Scientist: The target is the bacterial ribonuclease VapC: MVFVDTSALYALLDRDDAHHQEAAQAFVDLLRRRVRLHTHAYVVVESFALVQRRLGMEAARVLAHDLLGVVRVAPVDEGLHQAALTATLASGRRDVSLVDWTSFLFMRDRKIEKAFAYDAHFWEQGFKPVQENHG

The starting binder is this nanobody: QVQLQESGGGLVQAGGSLRLSCAASGSSSRPKGMGWYRQAPGKQREFVAISLRRLRLSAGSVKGRFTISRDNAKNTVYLQMNSLEPEDTAVYYCNVIQDGVDYWGQGTQVTVSA

This is the structural model for those sequences.
């Protein structure tokens, strides 16, 4: 199982993103290996807000139909929301968002070890990238 | 079972163009992804391009020169290869992802002469 972060979804959609080519290769490999891809509702909301603003509605349609069509999206229940909010405020770090903390706790709850992401905070939390060992 | 029929390969001079096509048959549903890989002599098979419903991704080495397109009504994917270079010489393989299964064509030879 692999967790999909906003940074990976964005990199796939923006051809000018520094990680675009790397993300394209990783995504194709994940599809071919039939790796189960997971994310949560806060990533979806964040991704749409970013994509609509920076890339426009055609990119938003690609996000909705092509990318989220192959990613299982879980709801963020009250327990996960409250735990993530507590972690966000307790950490005191401006650079690690509520969405990030929701992702880290989601991954730990589901025992997901690998992230498809271009956000170094995932590695700081002890998660692994998909491309080094997933192939 | 999905059957793949590739066509369009051949010999072309550097700077020239070729159009590869791959038709998928044996299923009534549309493939999720259709694309192309290539393998040059002595090298590993490498990604060239893929098309999902709308999303089109290509390798950096062919960016701006190769264009992938797809006719969903015919379950056919095309690779328009422009500004061909001798380094593009390879066997090109059609790849289709349908119902979680990964299908490969037999390959078509593309040779680019100097």
């Amino acid at each position: 199982m692999v967790f999909v972060d906003t940074s990976a979804l964005y990199a796939l959609l923006d051809r000018d993103d520094a990680h675009h080519q790397e993300a394209a290769q990783a995504f194709v490999d994940l599809l071919r290996r039939r790796v189960r891809l997971h994310t949560h509702a806060y990533v979806v909301v964040e991704s749409f807000a970013l994509v609509q603003r920076r890339l426009g509605m055609e990119a938003a349609r690609v996000l909705a139909h092509d990318l989220l069509g192959v990613v299982r999206v879980a709801p963020v229940d009250e327990g996960l929301h409250q735990a993530a909010l507590t972690a966000t405020l307790a950490s005191g770090r401006r650079d690690v968002s509520l969405v990030d903390w929701t992702s880290f706790l989601f991954m730990r709850d589901r025992k997901i070890e690998k992230a498809f992401a271009y956000d170094a905070h995932f590695w700081e939390q002890g998660f692994k990238p998909v491309q080094e060992n997933h192939g | 079972q999905v059957q793949l029929q590739e066509s369009g390969g051949g010999l072309v001079q550097a700077g020239g163009s070729l159009r590869l096509s791959c038709a998928a048959s044996g299923s009534s549903s549309r493939p999720k992804g259709m694309g192309w890989y290539r393998q040059a002599p002595g090298k590993q098979r490498e990604f060239v391009a893929i098309s999902l419903r709308r999303l089109r991704l290509s390798a950096g080495s062919v960016k701006g020169r190769f264009t992938i397109s797809r006719d969903n009504a015919k379950n056919t994917v095309y690779l328009q290869m422009n500004s061909l270079e001798p380094e593009d010489t390879a066997v090109y393989y059609c790849n289709v992802i349908q119902d979680g299964v990964d299908y490969w064509g037999q390959g078509t030879q593309v040779t680019v002469s100097a």

How does it sit on the target?

Colleague: All the structures and binding outcomes here are computed predictions, and none has been measured. Numbering runs sequentially along each chain, without an antibody scheme.

The binder's CDR2 loop lies against target helices. Its L52 rests on target F27 and D66, its L55 on target V62, D66 and L67, and its L57 on target L12 and A24. Binder R54 forms a salt bridge with target E58, and both R54 and L55 make backbone hydrogen bonds with target D66.

From CDR1, K32 meets target V70, and from CDR3, G100 makes a backbone hydrogen bond with target R34. Framework residues Y37, F47 and G60 reach target R32, V28 and Q21, respectively.

Scientist: Does R53Q make binding stronger or weaker?

Colleague: Neither; it is predicted to be about equal, so the starting design remains the parent, the best so far. Binder R53 only grazes target H65 and D66, and glutamine grazes D66. The arginine apparently contributes little.

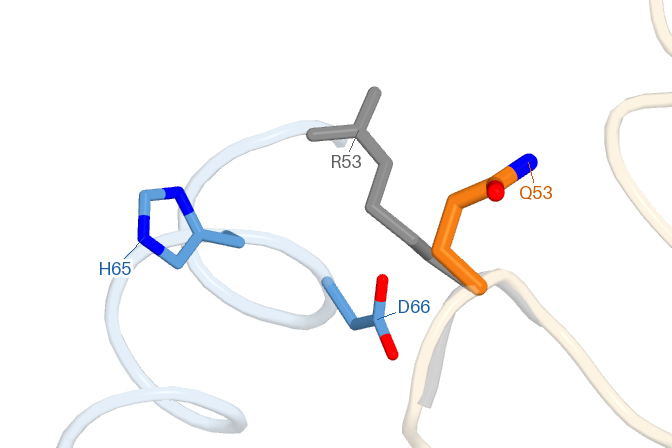
Binder swap R53Q beside target H65 and D66, with the old side chain gray, the new one orange and target residues blue. The close-ups each come from a single predicted structure, whose polar contacts are dashed; the text goes by what most predictions agree on, which may be fewer bonds.

Scientist: After L57G/A59L, does the nanobody bind more or less avidly?

Colleague: Far less avidly, the prediction says, and the parent stays. Binder L57 sits on target L12 and A24, while A59 just brushes target Q21. Glycine removes a nonpolar side chain and loosens the backbone, which could explain the loss. But the candidate cannot be placed reliably, and the two swaps cannot be separated.

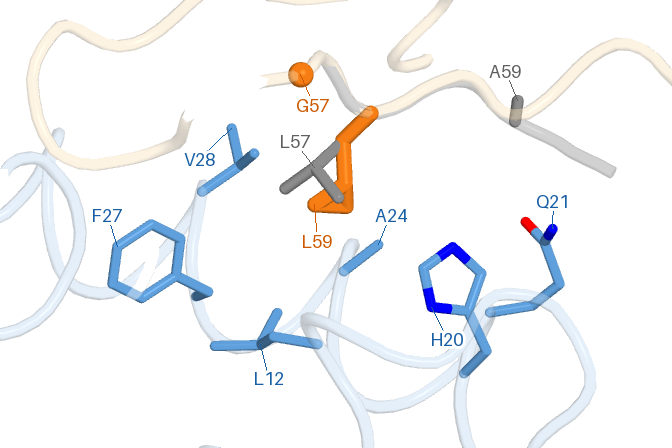
L57G/A59L laid onto the parent's pose, with target L12, H20, Q21, A24, F27 and V28.

Scientist: Does K32L turn it into a better or a worse binder?

Colleague: A better binder, by prediction, so this candidate becomes the parent. Binder position 32 lies against target V70 before and after, and binder I50 gains contact with target V28. Leucine probably suits the nonpolar valine because it offers hydrocarbon surface without a charge that needs water.

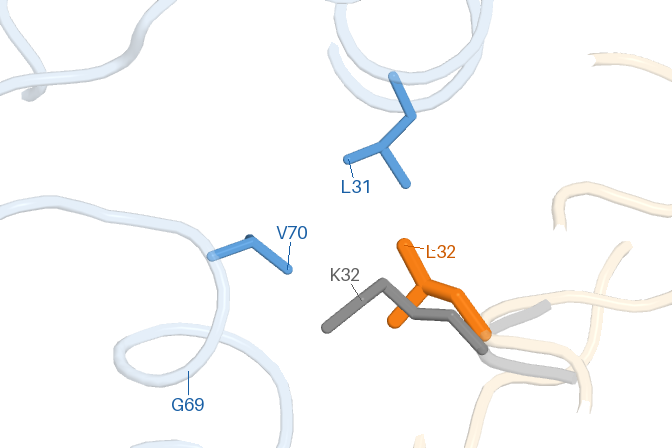
K32L beside target L31, G69 and V70.

Scientist: Is R54F/G100S better than the parent, worse, or the same?

Colleague: Predicted binding is about the same, and neither swap is kept. Phenylalanine gives up the salt bridge to target E58 and the packing against R61 and V62, leaning instead on target H65 and D66. The backbone bond to D66 survives, and binder R53 adds its own. Serine keeps the backbone bond to target R34 and also nestles against it. Gains may offset losses.

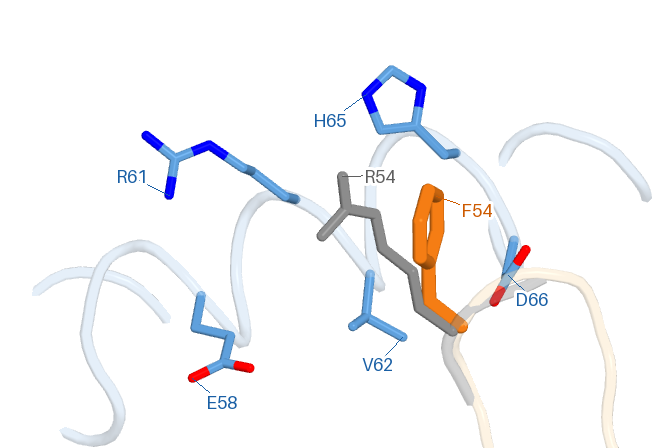
R54F with target E58, R61, V62, H65 and D66.

Scientist: Is L57V going to bind worse?

Colleague: Yes, it is expected to bind far worse, so leucine stays. No dependable placement emerges for this candidate. Valine is nonpolar too, but it is shorter and branches next to the backbone, so it may fail to reach target L12 and A24 as leucine does.

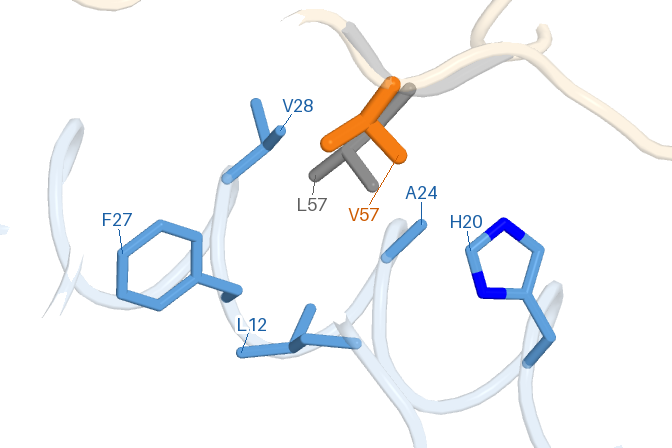
L57V with target L12, H20, A24, F27 and V28.

Scientist: Does L57F impair binding?

Colleague: Yes, modelled binding is severely impaired, and the swap is dropped. Again the pose is too uncertain to read new contacts from. A rigid ring may not fit where leucine meets target L12 and A24. With smaller and larger residues both losing, shape seems to matter here.

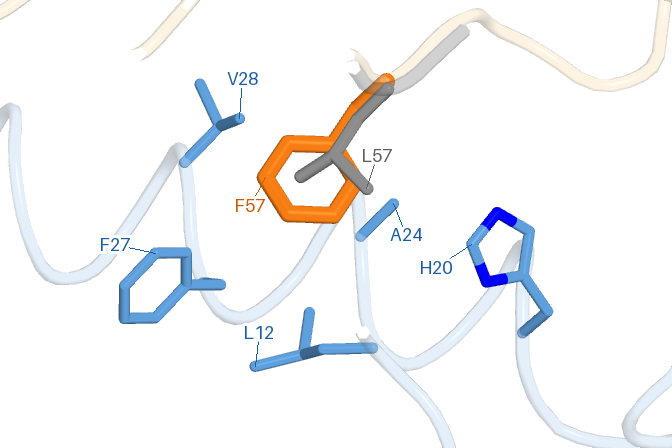
L57F with target L12, H20, A24, F27 and V28.

Scientist: Which word fits binding with R54Q, stronger or weaker?

Colleague: Neither; it is computed to be about equal, and the parent stands. Glutamine loses arginine's contacts with target E58, R61 and V62 but retains the backbone bond to target D66. Binder R53 gains a backbone bond to D66 too, and binder L57 picks up target F27. The salt bridge looks dispensable.

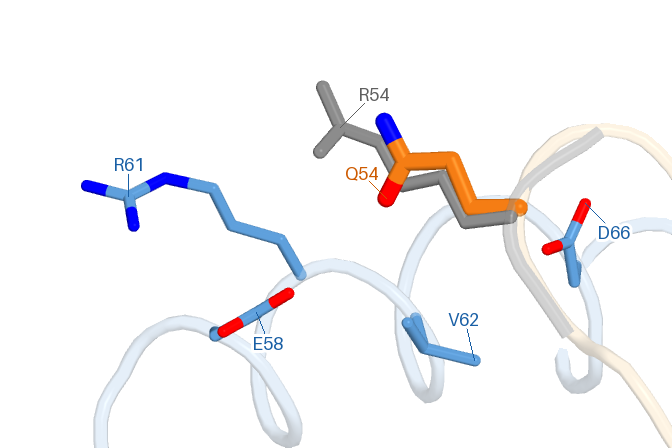
R54Q with target E58, R61, V62 and D66.

Scientist: With A59V/G100P, is binding more or less avid?

Colleague: Apparently neither; predicted binding looks unchanged, so neither swap carries forward. Valine, like alanine, hardly reaches target Q21, and proline preserves the backbone bond to target R34. R34 also gains backbone bonds with binder Q98 and V101 and a salt bridge with binder D102. However, binder I50, I97 and D102 lose their packing against target V28, L31 and R32, respectively. CDR3 seems to trade one grip for another.

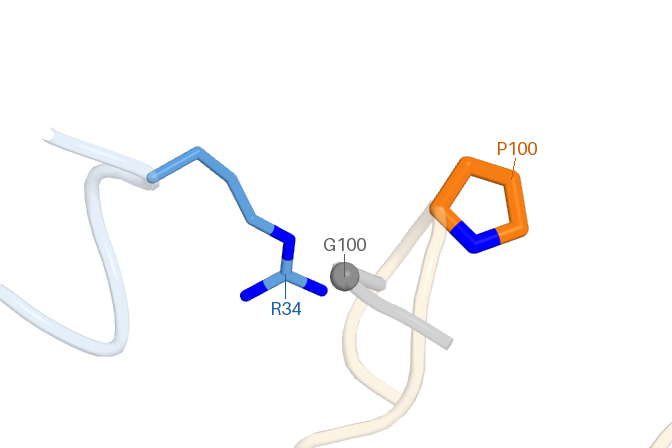
G100P beside target R34.

Scientist: Does L55V/D102S make a better or a worse binder?

Colleague: A much worse one in the prediction, with no trustworthy pose, so the parent stays. In the parent, L55 lies against target V62, D66 and L67 and makes a backbone bond to D66, while binder D102 packs against target R32 and forms a salt bridge with it. Valine shortens a nonpolar side chain and serine removes a complementary charge. Either or both could be responsible.

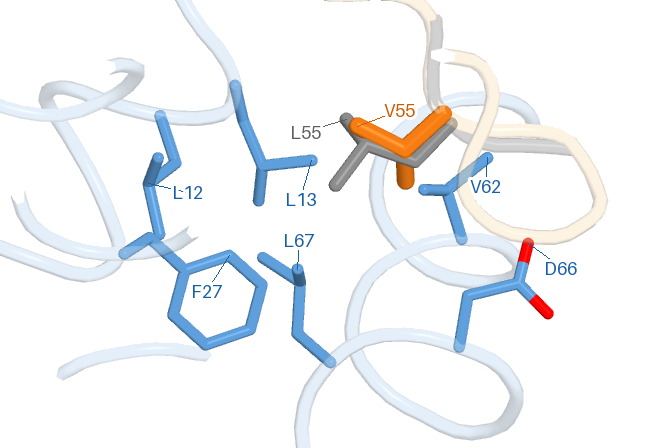
L55V with target L12, L13, F27, V62, D66 and L67.

Scientist: Is L57M better, worse, or the same as the parent?

Colleague: Far worse for predicted binding, and it is discarded. Methionine still touches target A24 but loses leucine's contact with target L12. That suggests a flexible, unbranched chain cannot fill this spot as leucine does, despite its similar size.

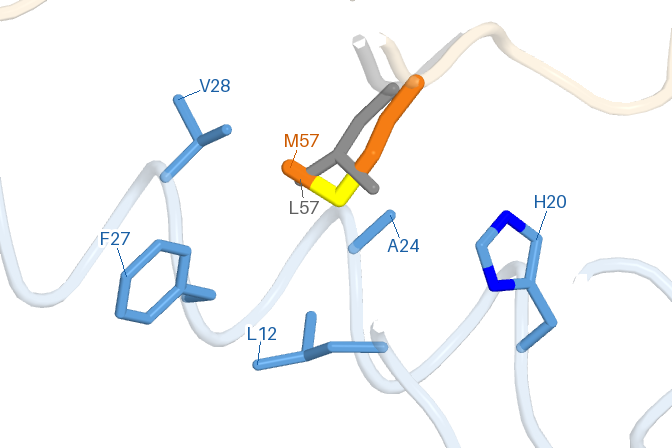
L57M with target L12, H20, A24, F27 and V28.

Scientist: Will R53E/D102E bind worse?

Colleague: No, it is predicted to bind better, and both swaps join K32L in the new parent. Binder E53 only skims target D66, losing arginine's faint touch on H65. Binder E102 keeps aspartate's packing and salt bridge with target R32. Its extra length might make that pairing more comfortable, but the contacts do not explain the gain, and neither swap can be credited alone.

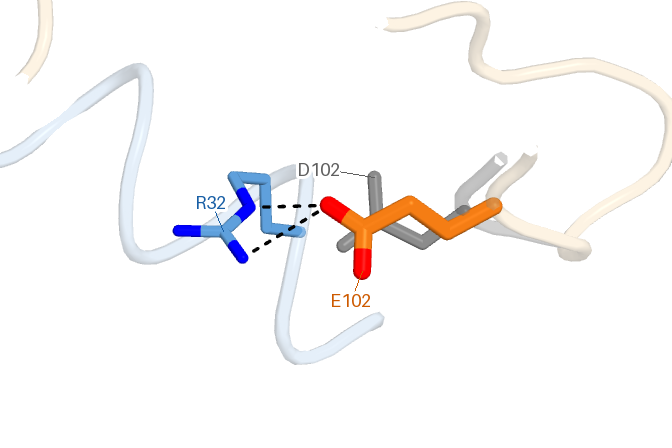
D102E beside target R32.

Scientist: Does E53Q/R54L impair binding?

Colleague: No, computed binding is left about as it is, and so is the parent. Glutamine turns a glancing contact with target D66 into a backbone bond. Leucine loses the salt bridge to target E58, but keeps the contacts with target R61, V62 and D66 and adds H65. Binder L52 also reaches target L31. Leucine plausibly stands in for the hydrocarbon part of arginine.

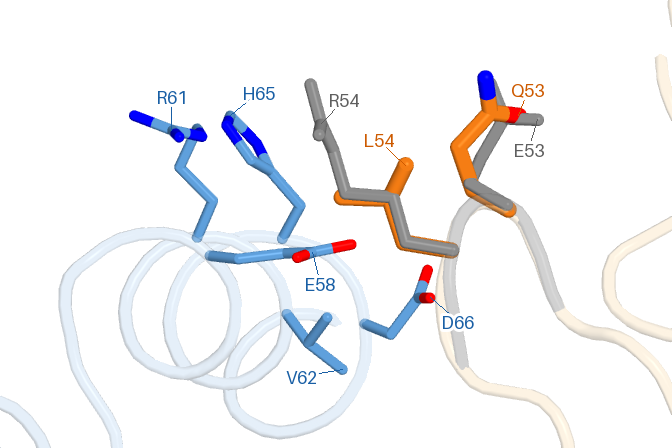
E53Q/R54L with target E58, R61, V62, H65 and D66.

Scientist: And E53Q/G100N, stronger or weaker?

Colleague: Neither; expected binding is about equal, so the parent holds. Binder Q53 again makes a backbone bond to target D66. Asparagine retains glycine's backbone bond to target R34 and adds packing there. These extra contacts bring no evident benefit.

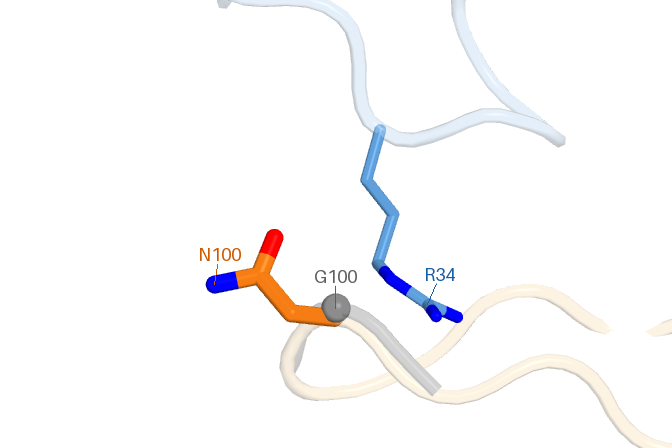
G100N beside target R34.

Scientist: After R54L alone, does it bind more or less avidly?

Colleague: Neither, it seems; modelled binding is comparable, and arginine stays. Leucine again exchanges target E58 for H65 while holding R61, V62 and the backbone bond to D66. Binder E53 now rests against target H65 and hydrogen bonds to it, perhaps helping to compensate. Since R54L fares alike with glutamate or glutamine at binder position 53, a negative charge there appears unnecessary, at least beside leucine.

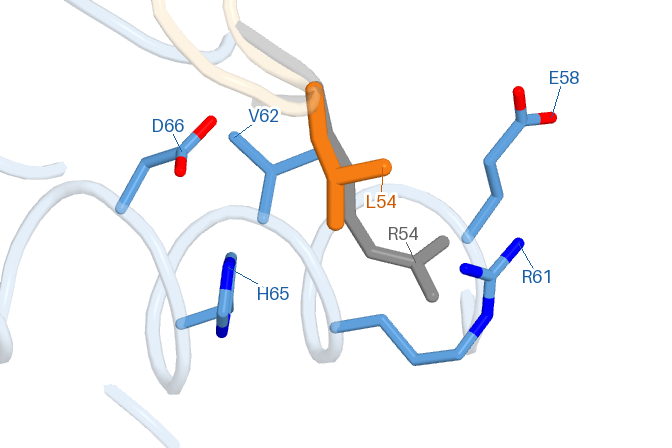
R54L with target E58, R61, V62, H65 and D66.

Scientist: Is the nanobody a better or a worse binder with R54Y/I97V?

Colleague: A worse binder, as predicted from its structure, so both swaps are left behind. Tyrosine loses the salt bridge to target E58 but spreads over R61, V62, H65 and D66, keeping the backbone bond. Binder I97 lies against target L31 and R32, whereas the shorter valine finds no lasting contact. Binder I50 also loses target V28, and binder L52 loses target F27. The tolerance of position 54 elsewhere makes I97V the likelier cause, though no candidate isolates it.

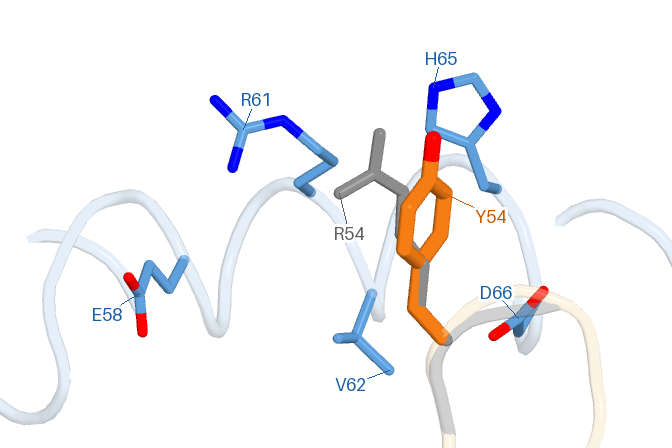
R54Y with target E58, R61, V62, H65 and D66.

Scientist: How does R54L/G100N compare with the parent: better, worse, or the same?

Colleague: About the same in predicted binding, so the parent is retained. Leucine once more gives up target E58 and gains H65, asparagine adds packing against target R34, and both keep their backbone bonds. This fits the idea that side-chain identity matters little at these binder positions.

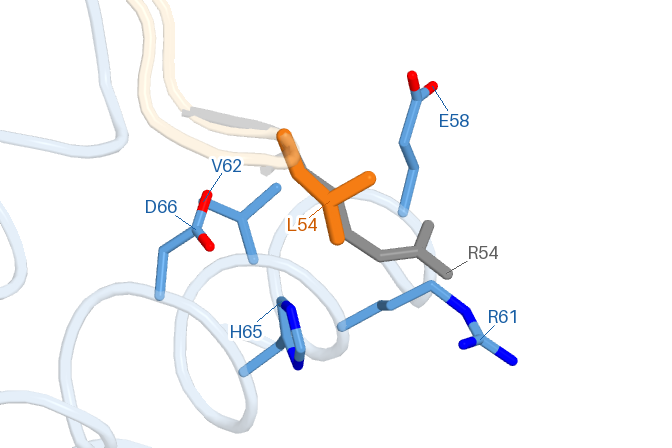
R54L beside target E58, R61, V62, H65 and D66.

Scientist: Which design comes out best overall?

Colleague: K32L/R53E/D102E, which has a confidently modelled interface and is predicted to bind far better than the start. Its sequence is: QVQLQESGGGLVQAGGSLRLSCAASGSSSRPLGMGWYRQAPGKQREFVAISLERLRLSAGSVKGRFTISRDNAKNTVYLQMNSLEPEDTAVYYCNVIQDGVEYWGQGTQVTVSA

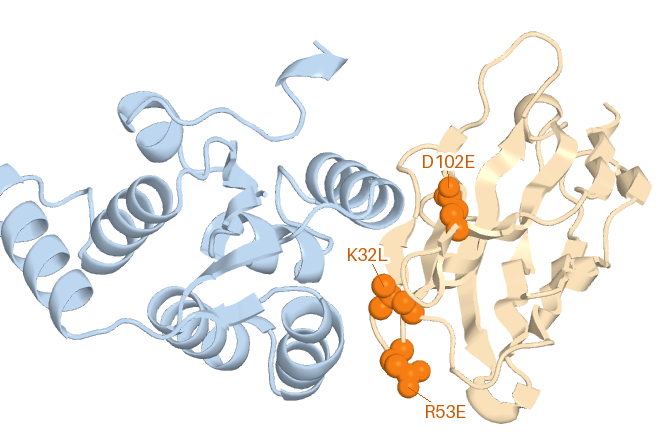
The whole final complex, with the target pale blue, the binder pale orange and the side chains of K32L/R53E/D102E as orange spheres.

Scientist: So what does this target want from a binder?

Colleague: The predictions favor well-fitted nonpolar side chains against its helices. The clearest case is leucine at binder position 57, on target L12 and A24. Leucine is also favored over lysine at binder position 32, against target V70. Binder L55, on target F27, V62 and D66, and binder I97, on target L31 and R32, look worth keeping, though that evidence comes from paired swaps. Binder F47, I50 and L52 cover target V28 and F27, but are never varied.

Around target R32, the favored design places an acidic side chain, binder E102, with binder Y37 and W104 packed alongside. Binder positions 54 and 100 keep their backbone bonds to target D66 and R34 with varied side chains, and position 53 also looks permissive.

The predictions argue against making binder L57 smaller, aromatic or unbranched and, less certainly, against shortening L55 or I97 or removing the charge at 102. They favor preserving that fit over simply adding contacts at the tolerant positions.